# Tuning a minibinder against a fungal profilin

Our starting design was an 86-residue minibinder that laid two helices across profilin from Tremellomycetes, covering part of its sheet and a neighboring helix.

Target sequence: MSWQAYVDDQLLATGKVTKAAIIGKQGGIWAASSGYNLAQKEQDFVTKTAFKDPGAAQGNGITLAGFKFMTIKAEPDEVIGRKGERGVFLVPTTQAILIAEYDAPIQAADANIVVTKLADYLKGVGY

Starting binder: DKEEKRRLYEQYARQAFRRFDRIIDRYLRRLDRRQRRGARRAGARRRGGRRREDEDRAERRIQPELQRILRDQFRRLRRERRAALQ

Structure prediction before any mutation:
Amino acid sequence: MSWQAYVDDQLLATGKVTKAAIIGKQGGIWAASSGYNLAQKEQDFVTKTAFKDPGAAQGNGITLAGFKFMTIKAEPDEVIGRKGERGVFLVPTTQAILIAEYDAPIQAADANIVVTKLADYLKGVGY
Amino acid sequence: DKEEKRRLYEQYARQAFRRFDRIIDRYLRRLDRRQRRGARRAGARRRGGRRREDEDRAERRIQPELQRILRDQFRRLRRERRAALQ
């Protein structure tokens, strides 16, 4: 299965994730949903700052494709942002970080379950 | 059985995130009301840049409080996930 197929088939097609990307911890967008244009500084924040300096993540919020979320969780296992009824999960694997957004009427739990299931699978196969 | 344990965890997670959503929504509505009252008291002038900075400043003040309230809930959720997926 290609990296784009993980985004398209395992995240977007569930109806529980509205925007998604997979970025390598060493850099690079491995896959992204159509129109989800992550600026380099946004990618660097996710790979270099969000998990390594949780105080900065809490203070700065999370900006993705120009949209800013308030940080509600910043832990090594996951970083979560919220703005209104829209939210985002950043979930690391061994080699990558999954980015998954949701918006109303999608419930946060359903998006979280979908993205963490993919993250667990990727960790299980070495990524 | 791992599939049954996963299904039970997912039920727990849905309930936990509903609790998180109620807490977060209450704080976000409180934030919105405070900003609207502050804008009315300061006058009806538009100051787009100042309004954005005021919103950012207010969010920074609330984020640590919100994260503190949710911390035990997220730790509990992580423990349940770990137990179910061992």
């Amino acid at each position: 299965m290609s990296w784009q197929a993980y985004v398209d088939d395992q995240l977007l097609a569930t109806g529980k994730v509205t925007k998604a990307a997979i970025i390598g911890k060493q850099g690079g967008i491995w896959a992204a949903s159509s129109g989800y244009n992550l600026a380099q500084k946004e990618q660097d924040f996710v790979t270099k700052t969000a998990f390594k300096d949780p105080g900065a993540a809490q203070g700065n919020g999370i900006t993705l494709a120009g949209f800013k979320f308030m940080t509600i969780k910043a832990e090594p296992d996951e970083v979560i942002g919220r703005k209104g009824e829209r939210g985002v999960f950043l979930v690391p694997t061994t080699q990558a970080i999954l980015i998954a957004e949701y918006d109303a009427p999608i419930q946060a739990a359903d998006a979280n379950i979908v993205v963490t299931k993919l993250a667990d699978y990727l960790k299980g196969v070495g990524y | 059985d791992k599939e049954e344990k996963r299904r039970l965890y997912e039920q727990y997670a849905r309930q936990a995130f509903r609790r998180f959503d109620r807490i977060i929504d209450r704080y976000l509505r409180r934030l919105d009301r405070r900003q609207r009252r502050g804008a009315r008291r300061a006058g009806a002038r538009r100051r787009g840049g100042r309004r954005r900075e005021d919103e950012d400043r207010a969010e920074r003040r609330i984020q640590p409080e919100l994260q503190r309230i949710l911390r035990d809930q997220f730790r509990r959720l992580r423990r349940e996930r770990r137990a179910a997926l061992q």

Every structure and binding change here was computed by a model, and none was measured.

On the binder's first helix, Phe17 nestled among the target's Phe89, Ala108, Ala109 and Asn112. Binder residues Glu10 and Arg14 rested on target Ile113, while binder Asp21 and Asp25 formed salt bridges with target Arg82. The second helix ran over the target's Met70, Ile72 and Ile80, with salt bridges toward either end.

Each trial mutated the best design so far, which we will call the incumbent. Mutated residues always belong to the binder.

## 1. Phe17 and Leu66

For methionine in place of Phe17 and alanine in place of Leu66, the model expected binding to fall sharply. The ring had lain against target Phe89 and its neighbors, and the leucine against target Ile72. The variant could not be placed reliably. Losing hydrophobic bulk on both helices was a plausible cause, though neither mutation could be blamed alone.

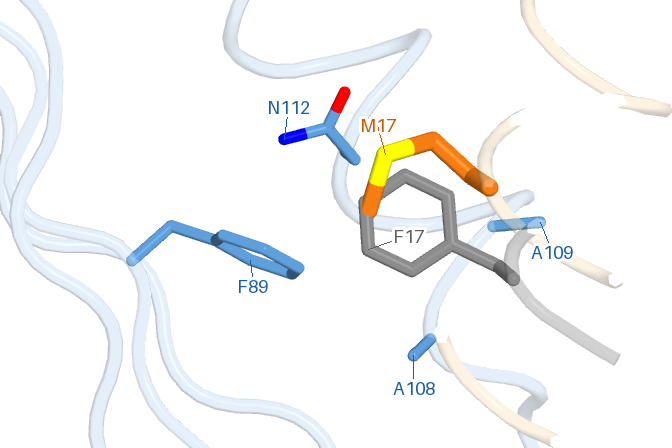
Methionine in place of Phe17, with the old side chain gray, the new one orange, and target Phe89, Ala108, Ala109 and Asn112 blue. The close-ups each come from a single predicted structure, whose polar contacts are dashed; the description keeps to bonds found in a majority of the models.

## 2. Leu70 and Arg78

Think of valine in place of Leu70, with phenylalanine in place of Arg78, as a severe downgrade to predicted binding. The leucine had only grazed target Ile72, while the arginine had paired with target Asp77, close to the positive charge of target Lys73. No dependable complex emerged. Perhaps a large nonpolar ring suited that charged patch poorly, or valine, which favors helices less than leucine does, unsettled the backbone.

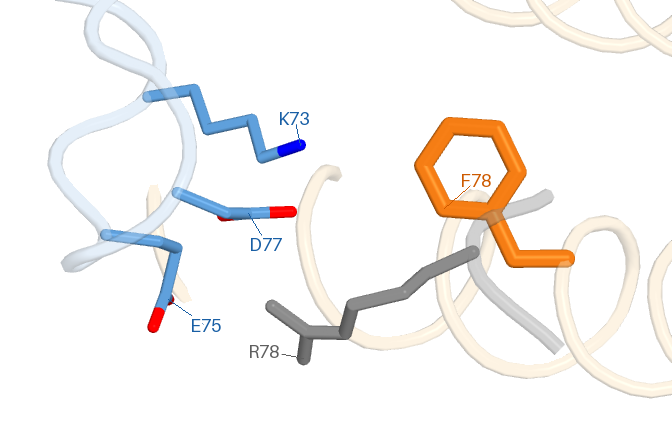
Phenylalanine in place of Arg78, beside target Lys73, Glu75 and Asp77.

## 3. Ala13 and Ile24

When tyrosine in place of Ala13 and serine in place of Ile24 were modeled, the complex was greatly destabilized, and its arrangement became uncertain. The isoleucine had leaned on the target's Ile72 and Arg82, and the alanine had just reached target Ala109. Serine may have removed useful nonpolar surface, and tyrosine may have crowded the target's helix.

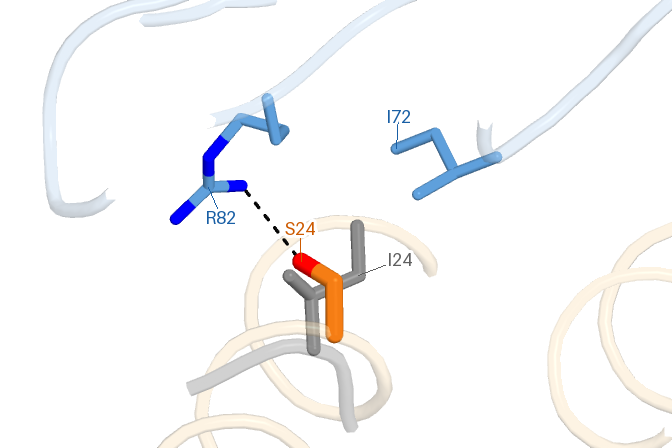
Serine in place of Ile24, with target Ile72 and Arg82.

## 4. Glu59 and Arg81

For isoleucine in place of Glu59 and glutamine in place of Arg81, the model expected binding to drop steeply. The glutamate had touched target Met70 and paired with target Lys83, and the arginine had paired with target Asp120. Neutral replacements cannot form those salt bridges, which might explain the loss, but there was no trustworthy structure to inspect.

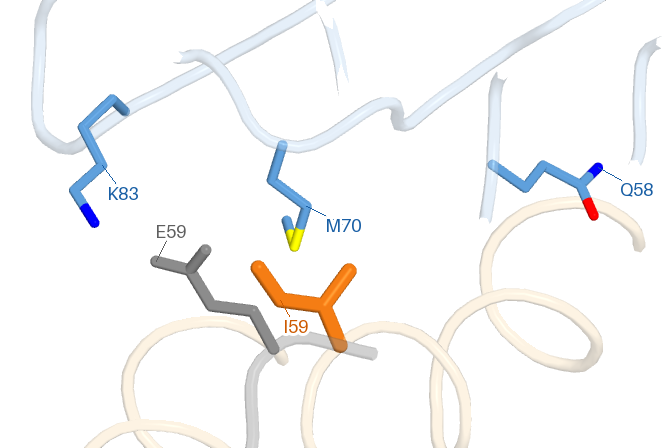
Isoleucine in place of Glu59, near target Gln58, Met70 and Lys83.

## 5. Asp21 and Arg78

Think of valine in place of Asp21, with lysine in place of Arg78, as a downgrade to modeled binding. Valine touched target Arg82 without the former salt bridge, while lysine kept the bridge to target Asp77. Elsewhere, binder Arg14, Ile24 and Gln63 slipped off target Ile113, Arg82 and Met70, respectively. That wider loosening may have mattered more than either local change. The starting design remained the incumbent.

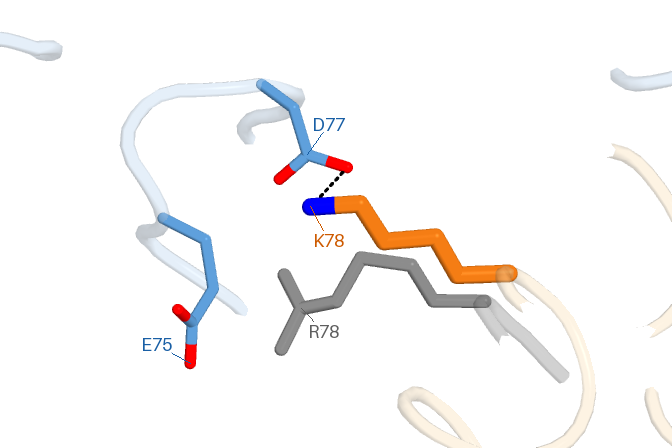
Lysine in place of Arg78, with target Glu75 and Asp77.

## 6. Arg78

When serine in place of Arg78 was modeled, the complex was stabilized. Arginine had attracted target Asp77 while holding a like charge near target Lys73. Serine hydrogen-bonded to both, suggesting that a small, uncharged residue suited this patch of mixed charges. Binder Arg6 also engaged the target's Ile113 backbone and Lys117, and binder Ala13 settled on that same isoleucine. The serine was carried forward.

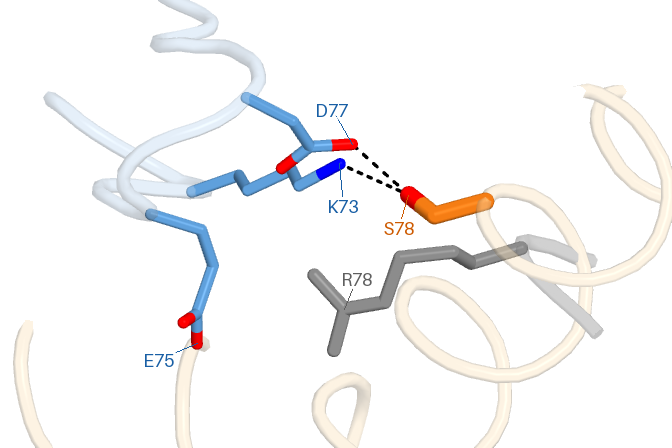
Serine in place of Arg78, among target Lys73, Glu75 and Asp77.

## 7. Leu28 and Pro64

For isoleucine in place of Leu28 and glutamine in place of Pro64, the model expected binding to rise. In the incumbent, the leucine only brushed target Met70. Isoleucine instead met target Arg82 and Gly84, and binder Leu31 took up the methionine. Position 64 had no lasting contact before or after, but removing proline may have steadied the second helix. Both mutations were kept, their separate contributions unknown.

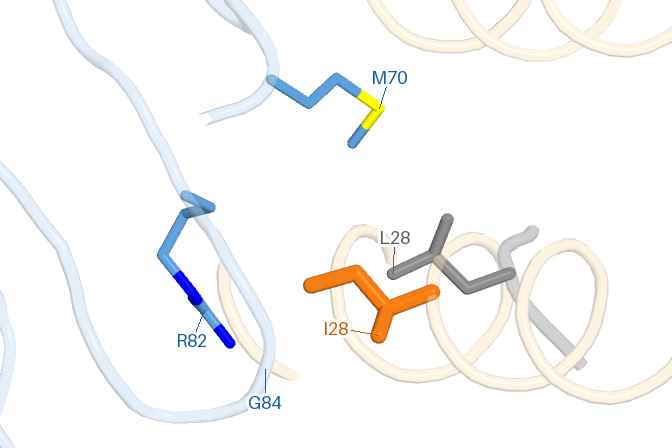
Isoleucine in place of Leu28, with target Met70, Arg82 and Gly84.

## 8. Leu31 and Arg36

Think of histidine in place of Leu31, with glutamate in place of Arg36, as neutral for predicted binding. Histidine gave up the leucine's contact with target Met70, and position 36 had no steady hold on the target with either charge. The newly acquired methionine contact therefore looked dispensable, and the incumbent stayed.

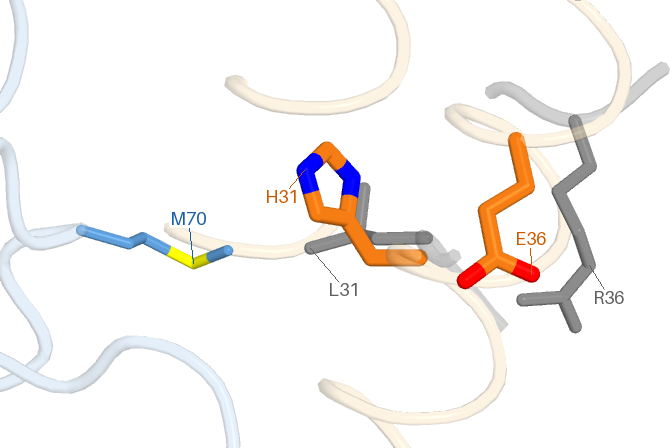
Histidine in place of Leu31 and glutamate in place of Arg36, with target Met70.

## 9. Arg75 and Ser78

When alanines in place of Arg75 and Ser78 were modeled, the complex was about as stable as before. The arginine's salt bridge to target Glu75 disappeared, as did the serine's hydrogen bonds to target Lys73 and Asp77. New bonds from binder Gln63 to the target backbone at Gln58 and Thr71 may have compensated. Alternatively, being small and uncharged was enough at position 78. Neither alanine was kept.

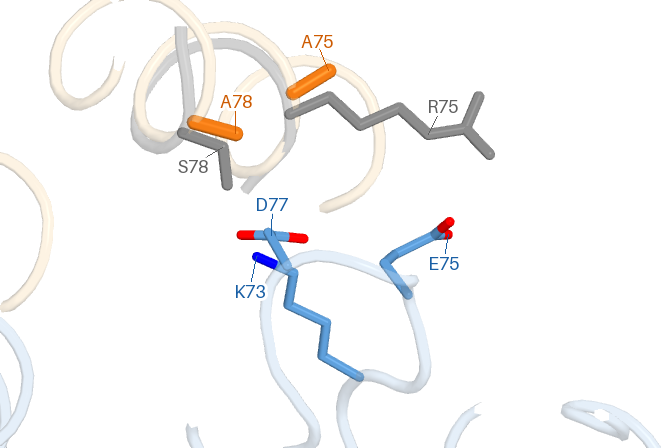
Alanines in place of Arg75 and Ser78, near target Lys73, Glu75 and Asp77.

## 10. Glu10 and Arg14

For phenylalanine in place of Glu10 and methionine in place of Arg14, the model expected binding to weaken drastically, and it found no convincing placement. Both original residues had covered target Ile113, and the arginine had also touched target Ala109 and paired with target Asp110. Long charged side chains can offer packing along their stems and polarity at their tips, a combination this surface seemed to prefer.

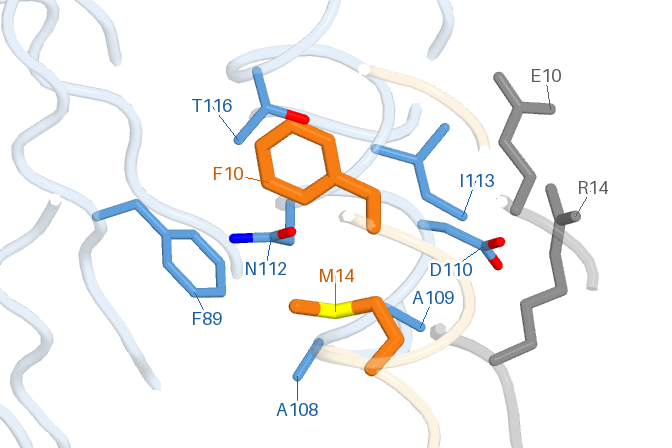
Phenylalanine in place of Glu10 and methionine in place of Arg14, overlaid on the earlier pose beside target Ala109, Asp110 and Ile113.

## 11. Phe74

Think of leucine in place of Phe74 as a step down in computed binding. The ring had spanned the target's Ile72, Lys73 and Ile80, whereas leucine reached only the lysine. Binder Ile24, Ile28 and Leu31 also lost packing, and gains elsewhere, including a hydrogen bond from binder Tyr9 to target Asn112, apparently fell short. The ring's breadth seemed to matter, and phenylalanine stayed.

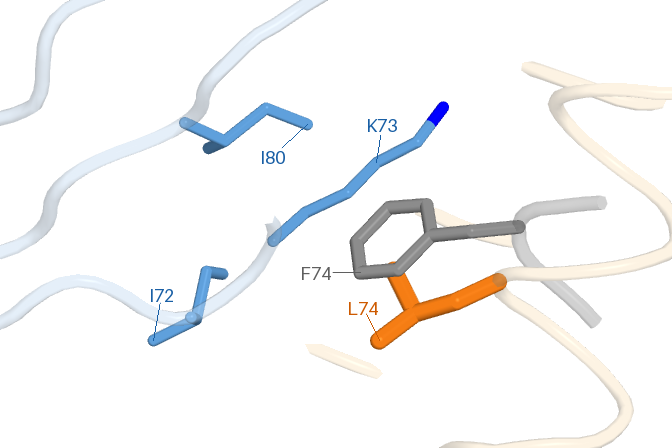
Leucine in place of Phe74, with target Ile72, Lys73 and Ile80.

## 12. Arg6 and Ile28

When asparagine in place of Arg6 and threonine in place of Ile28 were modeled, the stability of the complex hardly changed. Asparagine lost the arginine's hold on target Ile113, Lys117 and Asp120. Threonine left target Arg82 and Gly84 and merely skimmed target Met70. The contacts did not explain why this cost so little. The incumbent stood.

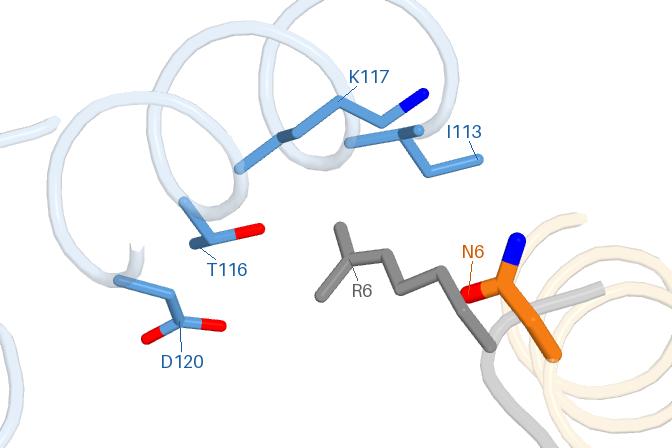
Asparagine in place of Arg6, near target Ile113, Thr116, Lys117 and Asp120.

## 13. Lys5 and Gln63

For arginine in place of Lys5 and serine in place of Gln63, the model expected binding to strengthen. Serine kept the contact with target Met70 and added a hydrogen bond to the backbone of target Thr71. Binder Glu59 regained target Met70 and Lys83, and binder Arg60 met target Gly59, although binder Leu31 left the methionine. The shorter side chain may have let the helix settle closer. Position 5 made no steady contact either way, but its role was not tested separately. Both mutations joined the incumbent.

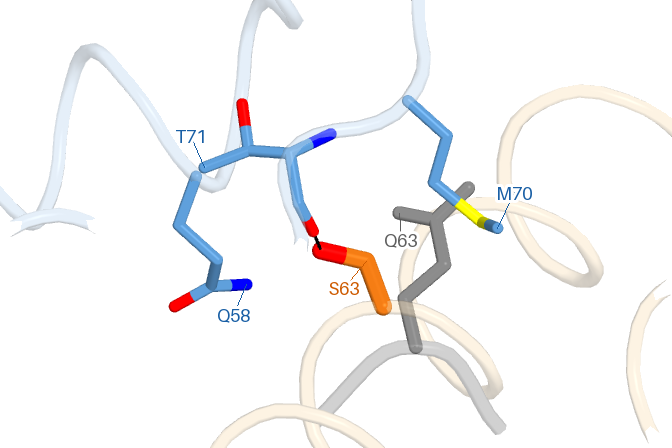
Serine in place of Gln63, with target Gln58, Met70 and Thr71.

## 14. Phe17 and Asp56

Think of tyrosine in place of Phe17, with glutamate in place of Asp56, as an even trade for predicted binding. Tyrosine preserved the ring's packing and added a hydrogen bond to target Asn112, while position 56 lost a faint touch on target Lys68. A hydroxyl gives up water to make such a bond, which may have canceled the benefit. Neither mutation was adopted.

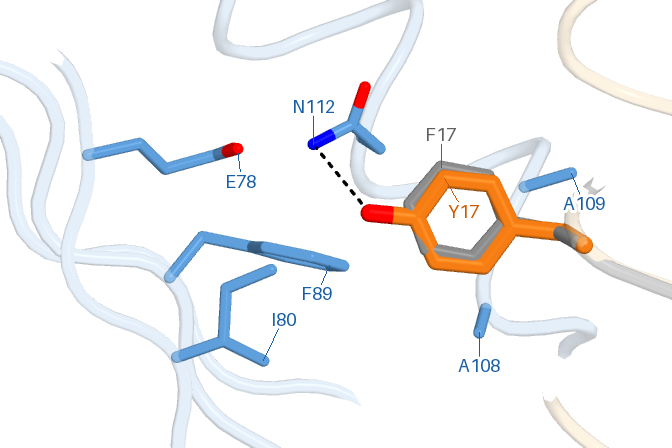
Tyrosine in place of Phe17, among target Phe89, Ala108, Ala109 and Asn112.

## 15. Leu66

When isoleucine in place of Leu66 was modeled, the complex held about steady. Leucine had lightly touched target Met70 and Ile72. Isoleucine sat more firmly on the latter, and binder Phe17 reached target Ile80. Similar size and hydrophobicity probably made the residues interchangeable here, and the incumbent kept its leucine.

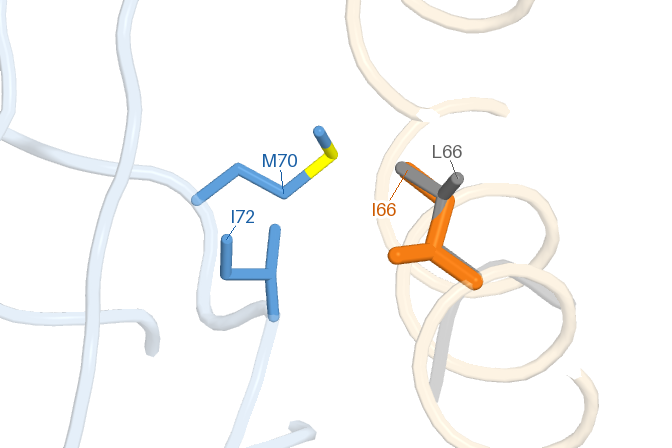
Isoleucine in place of Leu66, beside target Met70 and Ile72.

## 16. Phe17 and Asp32

For tyrosine in place of Phe17, now with glutamate in place of Asp32, the model expected binding to hold. Tyrosine again kept the packing and bonded to target Asn112, and glutamate just reached target Gly84. Scattered gains, including a bond from binder Arg6 to target Thr116, came as binder Ala13 left target Ile113. The hydroxyl again seemed merely tolerated, and the incumbent was unchanged.

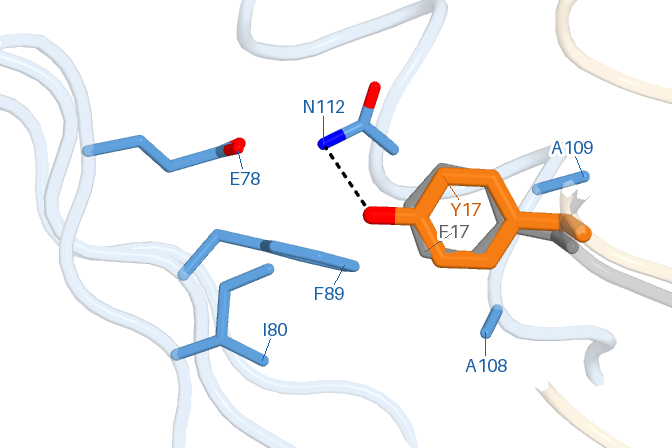
Tyrosine in place of Phe17, with target Glu78, Ile80, Phe89 and Asn112.

## 17. Phe17

Think of asparagine in place of Phe17 as a major downgrade to predicted binding. With the ring gone from the target's Phe89, Ala108, Ala109 and Asn112, the model could no longer seat the binder with confidence. This lone mutation suggested that a small polar residue could not fill that largely hydrophobic site, and that losing the ring may also have hurt in the first trial.

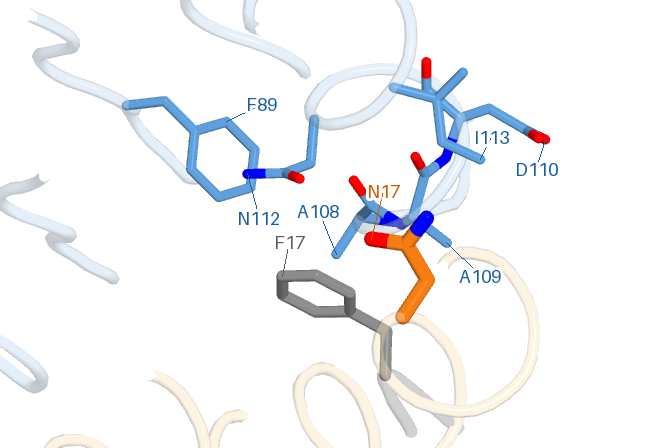
Asparagine in place of Phe17, overlaid on the earlier pose beside target Phe89, Ala108, Ala109 and Asn112.

## 18. Asp21

When threonine in place of Asp21 was modeled, the stability of the complex was essentially unaffected. The salt bridge to target Arg82 gave way to glancing contacts with that residue and target Ala108. Binder Asp25, which also paired with the arginine in the incumbent, may have sufficed. Losing this bridge was thus unlikely to explain the fifth trial by itself. The aspartate stayed.

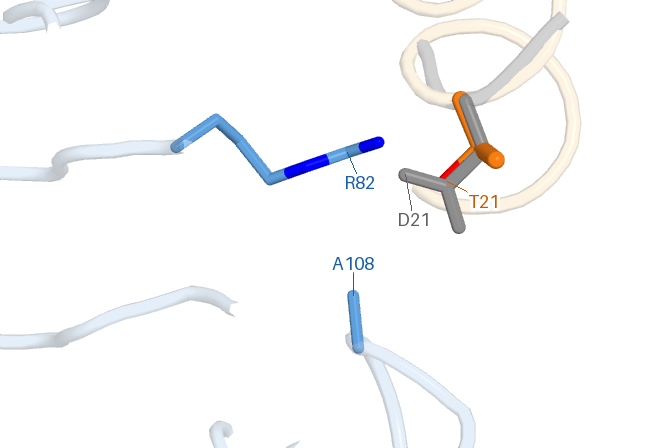
Threonine in place of Asp21, near target Arg82 and Ala108.

## What this profilin asked of a binder

The best design came from trial 13, and its predicted binding was far better than at the start. It carried arginine in place of Lys5, isoleucine in place of Leu28, glutamine in place of Pro64, and serines in place of Gln63 and Arg78.

Final binder: DKEERRRLYEQYARQAFRRFDRIIDRYIRRLDRRQRRGARRAGARRRGGRRREDEDRAERRISQELQRILRDQFRRLSRERRAALQ

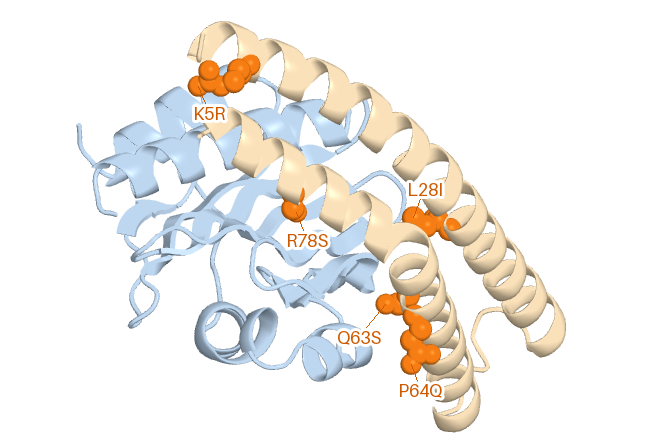
The whole final complex, with the target pale blue, the binder pale orange, and side chains that differ from the start as orange spheres.

The predictions favored an aromatic anchor on each binder helix: phenylalanine or tyrosine at 17, against target Phe89, and phenylalanine at 74, across target Ile72, Lys73 and Ile80. They also favored a small, uncharged residue at binder position 78, beside the target's Lys73 and Asp77.

With less certainty, because the mutations came in pairs, they favored the binder's Ile24 against the sheet, Ser63 near the target backbone, and Ile28 together with glutamine rather than proline at 64. The same caution applied to keeping leucine or isoleucine at 66, and the charged binder residues Glu10, Arg14, Glu59 and Arg81.

The predictions argued against giving up either aromatic ring and, more tentatively, against nonpolar residues at binder positions 10, 14 and 59 or a bulky one at 78. An extra hydrogen bond or a lost salt bridge often made little difference, so the favored design was one that kept its anchors seated and matched the size and charge of the surface around them.